An isoleucine near the C-terminus of the target, toxin CcdB from Sphingomonadaceae, sits beside a leucine on the helix that forms one part of the site, with loops and strands supplying the rest. The binder is a helical minibinder of 68 residues.

Target sequence: MAQFDVYILPDGAHVVDVQSPLASVHRTRLVIPLIDPSDDTNVVGRLNPQVTLDGEPWLLATHFVVTLDAKLLRARIGSLADQEWTIKAALDFLINGF

Starting binder: SMEAILEQLKEEFFPDSMEVGQRFVSFLESQGATPKQAIENLIGILGVLDEERGAAMIERFRELEAQS

Folding the sequences together gives this model.
Amino acid sequence: MAQFDVYILPDGAHVVDVQSPLASVHRTRLVIPLIDPSDDTNVVGRLNPQVTLDGEPWLLATHFVVTLDAKLLRARIGSLADQEWTIKAALDFLINGF
Amino acid sequence: SMEAILEQLKEEFFPDSMEVGQRFVSFLESQGATPKQAIENLIGILGVLDEERGAAMIERFRELEAQS
């Protein structure tokens, strides 16, 4: 598994793995949920940027960032590594914008 | 205790930005995070923003666990 890989969880949720390889903790990964842009109109632009996975738009639900058991990250469907700065800016806003 | 380790790590790694870091930890606690989950979240986020500081926090966490 690589940083910024995208997975579908057993419950069907889409998540992006953002765990830094230099700061890896045993057995857990920091993930951010990806939600359908059409499902929620109450987004904060800098906190919840749009990202594109294989031509499809998703919203980054940065406020739901969570650590999960790495065993749950089995069904890899793509990568958001080409949008690393978008994701990092959202996390920076989460920490510094509150 | 894991709570004591969390408080020590918050002090060591978020001292002057502590309003920002402390607000985020308070947010995690309000969502029901355990102290260990809060530590793991802080390490993960710090590691994304500053990989060297994230790695240092992991090493410190391991030291504190070993002392308990």

All structures and effects on binding here are computed by a model, not measured. Each trial alters the parent sequence, meaning the best design so far. At the outset, the model cannot place the binder on the target with confidence.

The first trial is I58L in the binder's helix 4, where Ile58 has no contacts that can be trusted. With I58L, the predicted affinity for the target stays about where it was. Leu58 rests against target Ala23, but trading one aliphatic isomer for another brings no clear benefit, and Ile58 stays.

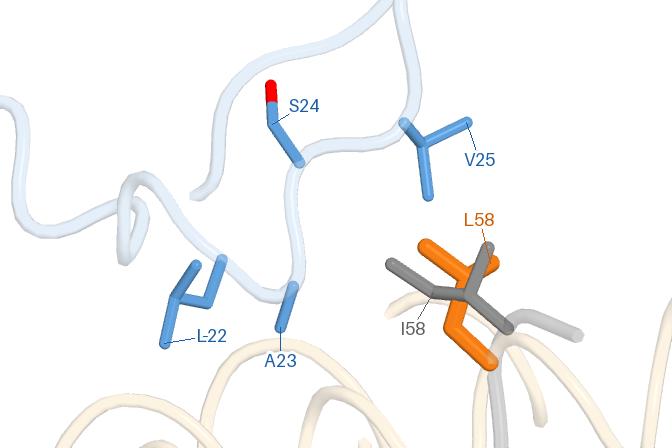
I58L, with the old side chain in gray, the new one in orange, and target Leu22, Ala23, Ser24 and Val25 in blue. Only one of the repeated predictions is pictured each time, with dashes for its possible hydrogen bonds; a bond that most other predictions lack is treated as absent in the text.

R62H replaces an arginine on the same helix, again without known partners. The modelled complex seems about as tightly bound as before. His62 makes no consistent contact with the target, which may be why the substitution matters so little, and it is not kept.

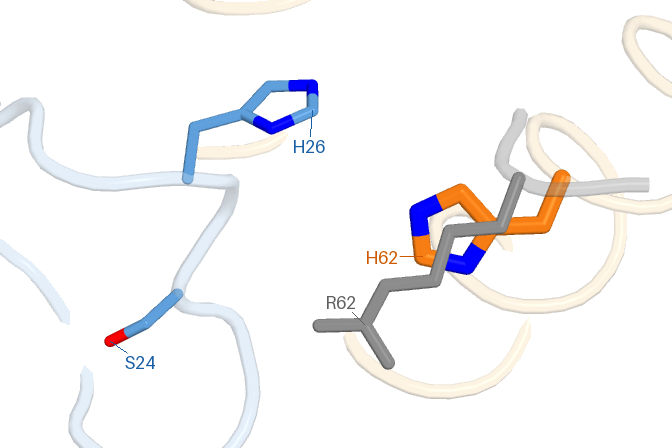
R62H near target Ser24 and His26.

Next, R23Y in helix 2 comes with G47P in helix 3, neither old residue having a reliable placement. The pair yields a binder predicted to grip less firmly than the parent sequence. Its position on the target is also uncertain, so contacts explain nothing here. Proline could disturb helix 3, but its effect is not separated from the tyrosine's.

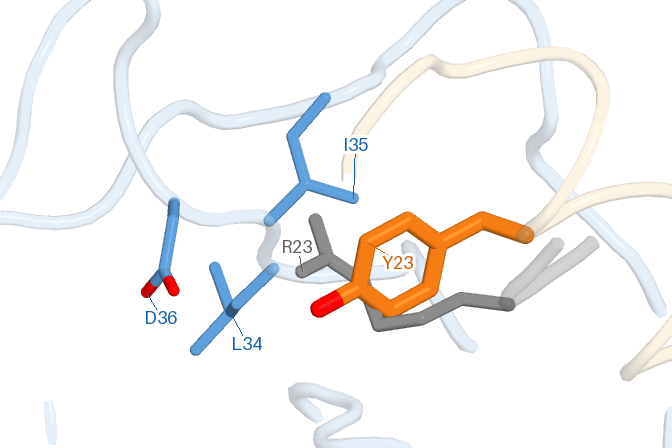
R23Y, with the old binder laid onto the new pose, near target Leu34, Ile35 and Asp36.

F24H changes a helix 2 phenylalanine whose contacts are likewise undefined. This binder is predicted to outbind the parent sequence by a wide margin. It now adopts a definite pose, with His24 against target Leu94. Histidine keeps a flat ring but is smaller and can hydrogen bond, which plausibly suits a spot where hydrophobic side chains meet polar backbone. F24H is carried forward.

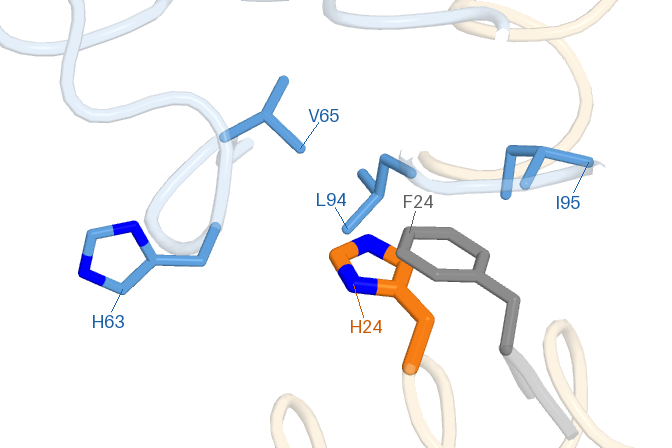
F24H among target His63, Val65, Leu94 and Ile95.

L28F in helix 2 is paired with N41M in helix 3. Leu28 only grazes target Val65 and Val66, while Asn41 hydrogen bonds to the Val65 backbone. The variant's computed affinity is lower than that of the parent sequence. Phe28 lies against Val65 and Met41 against target Leu30 and Thr67. Elsewhere, His24 gains a hydrogen bond to the target's Leu94 backbone, and Ile58 meets target Ser24. The larger side chains may crowd the interface, though either could be responsible.

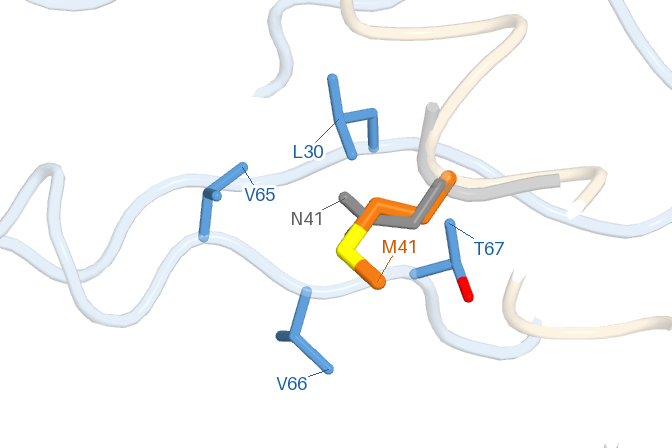
N41M beside target Leu30, Val65, Val66 and Thr67.

N41V alone removes the same amide and its bond to target Val65. With this substitution, predicted affinity is essentially unchanged, and Asn41 stays. Val41 touches target Val66, Val20 picks up target Leu94 and Gly97, and His24 reaches target His63, while Ile45 leaves target Leu30. Compact hydrophobic packing can apparently make up for the hydrogen bond.

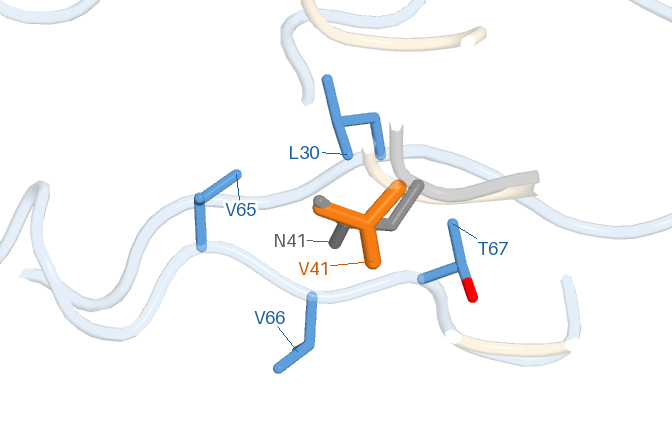
N41V beside target Leu30, Val65, Val66 and Thr67.

V20A trims a helix 2 valine that rests on target Ile95. The modelled complex seems more tightly bound, and V20A joins the parent sequence. Ala20 still reaches Ile95, although Ser17 loses that contact and Ile45 loses target Leu91. The contacts do not account for the gain, but a smaller side chain may let the helix sit more comfortably.

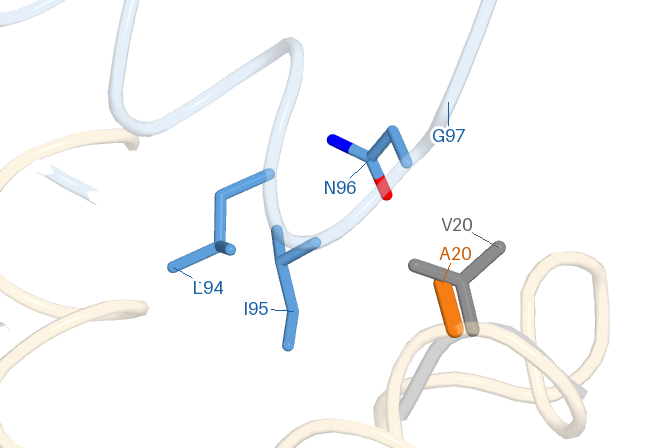
V20A near target Leu94, Ile95, Asn96 and Gly97.

N41Q adds a methylene to Asn41, which now hydrogen bonds to both the target's Val65 backbone and Thr67. It yields a binder expected to grip far less firmly. Gln41 keeps the backbone bond and presses on target Leu30 and Val65, but the Thr67 bond is gone. Since valine is tolerated earlier with no amide and the methionine variant falls behind, excess length is the likeliest problem.

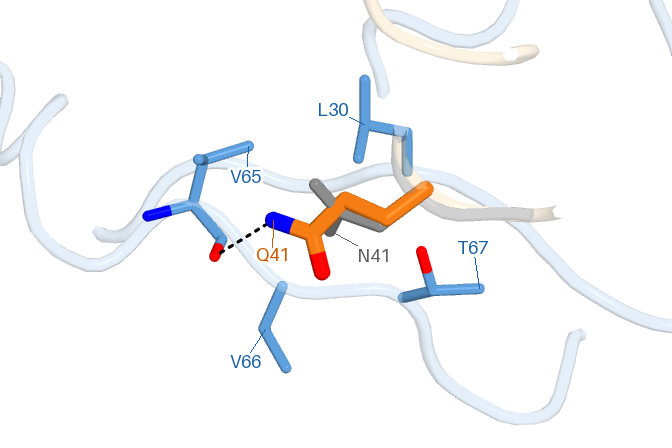
N41Q beside target Leu30, Val65, Val66 and Thr67.

G21V and F27Y both lie in helix 2, where Gly21 hardly reaches target Ile95 and Phe27 sits against target Phe64. The binder with both is predicted to outbind the parent sequence, and replaces it. Val21 now packs against Ile95, and Tyr27 keeps Phe64. Binder Ser17, His24 and Ile43 also gain contacts with target Ile95, Val65 and Val25, respectively. Filling the space left by glycine is a reasonable explanation, but the credit belongs to the pair.

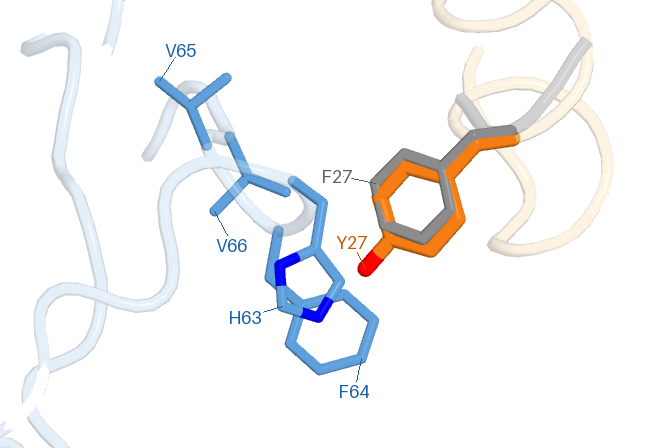
F27Y alongside target His63, Phe64, Val65 and Val66.

A20P is combined with I58L, at a stage when Ala20 touches target Ile95 and Ile58 touches target Ala23 and Val25. This variant's computed affinity is far lower, and the model can no longer place it reliably. I58L alone is neutral in the starting binder, so suspicion falls on proline, which lacks a backbone NH and may distort helix 2. The backgrounds differ, however, so that remains an inference.

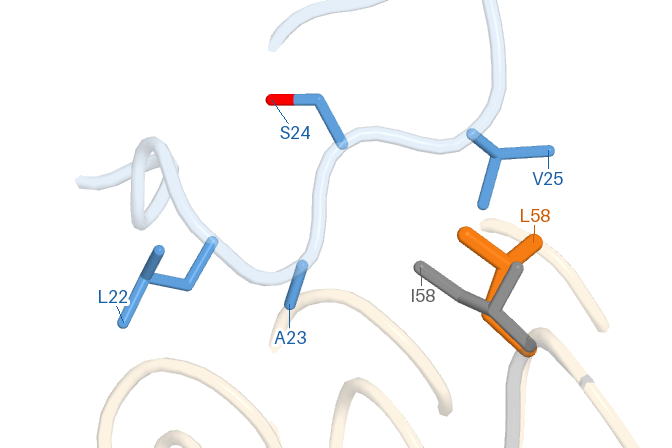
I58L, with the variant laid onto the earlier design's pose, near target Leu22, Ala23, Ser24 and Val25.

S17I comes with H24Y. Ser17, in a binder loop, touches target Ile95 and hydrogen bonds to Asn96, while His24 contacts target Val65 and Leu94. With these substitutions, predicted affinity falls sharply. Ile17 touches both of serine's partners without the hydrogen bond, and Tyr24 shifts to target Leu94, Ile95 and Phe98. Arg23 and Asn41 gain bonds to the target backbone, but Phe14 and Ala20 lose Ile95, and Glu40 loses target Val25. The added bulk may push neighboring residues off Ile95.

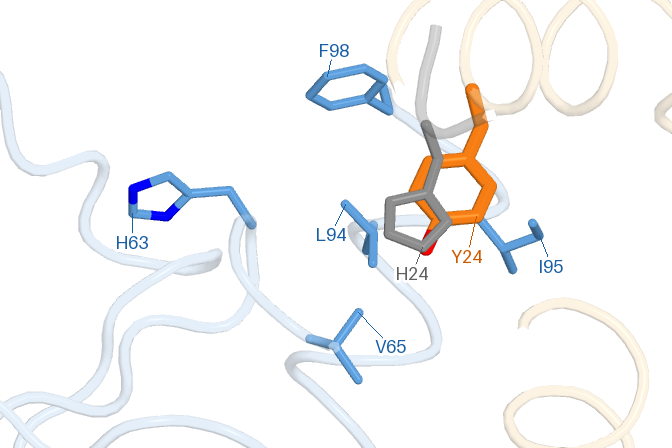
H24Y among target His63, Val65, Leu94, Ile95 and Phe98.

G44L and I58F alter helices 3 and 4. Gly44 just brushes target Gln19 and Leu30, and Ile58 lies on target Ala23 and Val25. The modelled complex seems more tightly bound, so both are carried forward. Leu44 makes full contact with Gln19 and Leu30, whereas Phe58 only skims target Ser24. Tyr27 adds target Val66, Leu49 adds target Lys88, and Ser17 shifts its packing from Ile95 to Asn96, while Glu40 and Ile43 leave Val25. Leucine probably fills a gap, though no variant tests it alone.

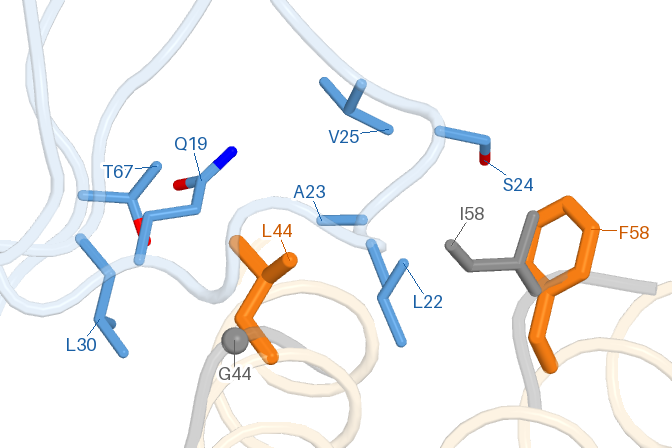
G44L and I58F with target Gln19, Ala23, Ser24, Val25 and Leu30.

G47S and E51L replace a helix 3 glycine that scarcely meets target Ser20 and a helix 4 glutamate that leans on target Leu22. They yield a binder predicted to grip far less firmly than the parent sequence. No trustworthy pose remains to show why. Position 47 may have little room for a side chain, or the glutamate's charge may matter.

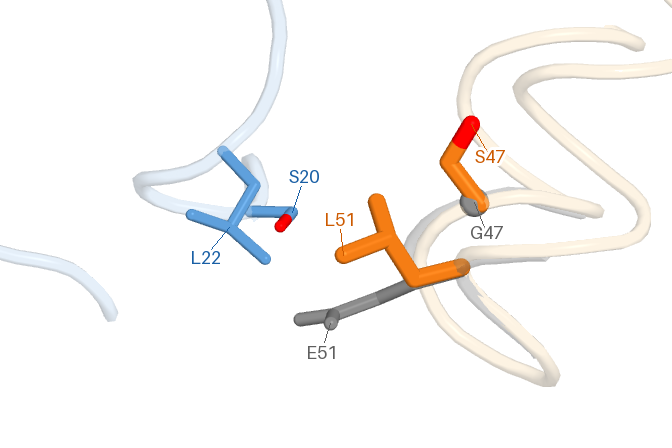
E51L and G47S, with the variant laid onto the earlier design's pose, near target Ser20 and Leu22.

H24L and Y27M exchange two helix 2 rings for nonaromatic side chains. His24 touches target Val65 and Leu94, and Tyr27 touches target Phe64 and Val66. In the prediction, this binder underperforms the parent sequence. Leu24 retains only Leu94, and Met27 lies on target His63 and Phe64. Leu49 gains target Ile95, but Asn41 loses its Thr67 bond and Leu44 loses Gln19. Leucine may span the gap from target helix to loop less well than histidine.

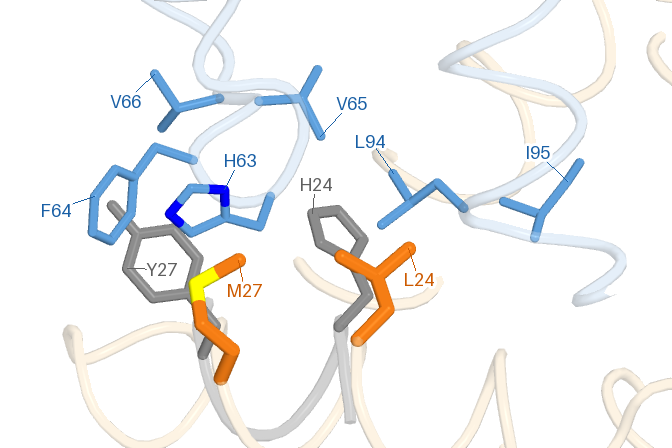
H24L and Y27M among target His63, Phe64, Val65, Val66 and Leu94.

Y27Q changes only the tyrosine that covers target Phe64 and Val66. The variant's computed affinity is about the same, and Tyr27 stays. Gln27 still touches Phe64, Asn41 trades target Thr67 for the Val65 backbone, Ile45 gains target Leu91, and His24 loses Val65. A ring at 27 therefore seems optional, which hints, without proof, that H24L is the costlier half of the previous pair.

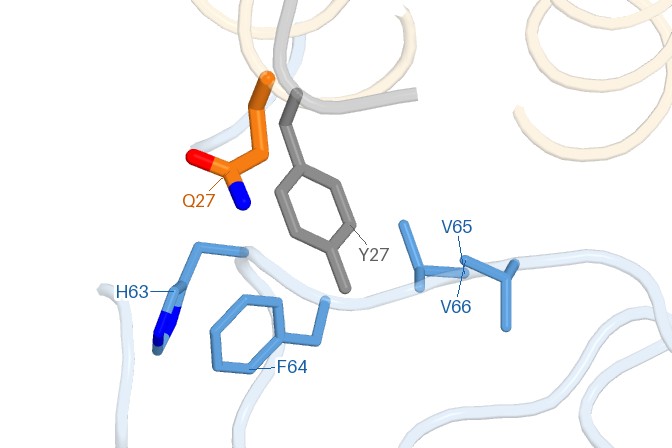
Y27Q alongside target His63, Phe64, Val65 and Val66.

F14I replaces a loop phenylalanine that rests on target Ile95. With F14I, predicted affinity drops steeply. Ile14 still touches Ile95 and Ser17 gains a hydrogen bond to target Asn96, but Tyr27 loses target Val66 and Asn41 loses its Thr67 bond. The local contact does not explain so large an effect. Perhaps the broad ring helps position the whole binder in a way that isoleucine cannot.

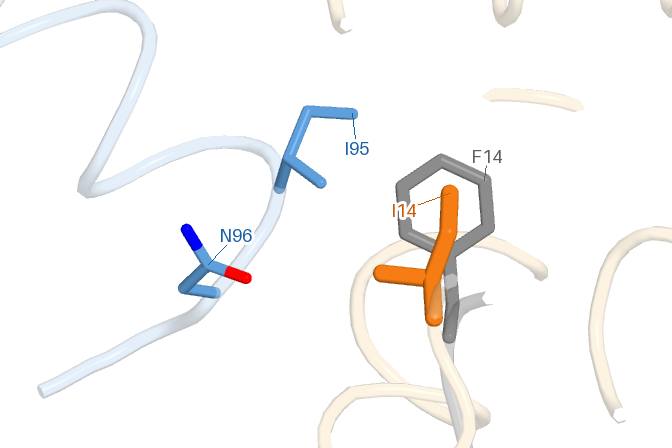
F14I near target Ile95 and Asn96.

The best design overall carries V20A, G21V, F24H, F27Y, G44L and I58F. It is predicted to bind far better than the start, and its interface is modelled with confidence.

Final binder: SMEAILEQLKEEFFPDSMEAVQRHVSYLESQGATPKQAIENLILILGVLDEERGAAMFERFRELEAQS

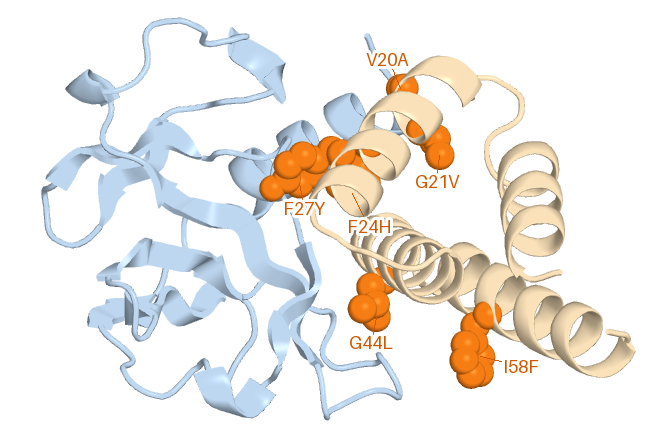
The whole final complex, with the target in pale blue, the binder in pale orange, and side chains that differ from the start as orange spheres.

The predictions favor a binder that surrounds target Ile95 with hydrophobic side chains, here Phe14, Val21 and Ile45, while Ser17 and Arg23 hydrogen bond to the target backbone at Ile95 and Phe98. Binder Val48 and Leu49 continue the packing along target Lys88 and Leu91, Leu44 covers target Gln19 and Leu30, and Glu51 meets target Leu22.

The clearest preferences, from single substitutions, are an aromatic ring at binder position 14, a small alanine at 20, histidine at 24 against target Val65 and Leu94, and a short side chain at 41, either asparagine or valine. Position 27 accepts tyrosine or glutamine against target Phe64. The predictions argue against isoleucine at 14, phenylalanine at 24 and a longer side chain at 41. On the weaker evidence of paired substitutions, they also disfavor proline at 20 or 47, tyrosine or leucine at 24, and replacing Ser17, Gly47 or Glu51.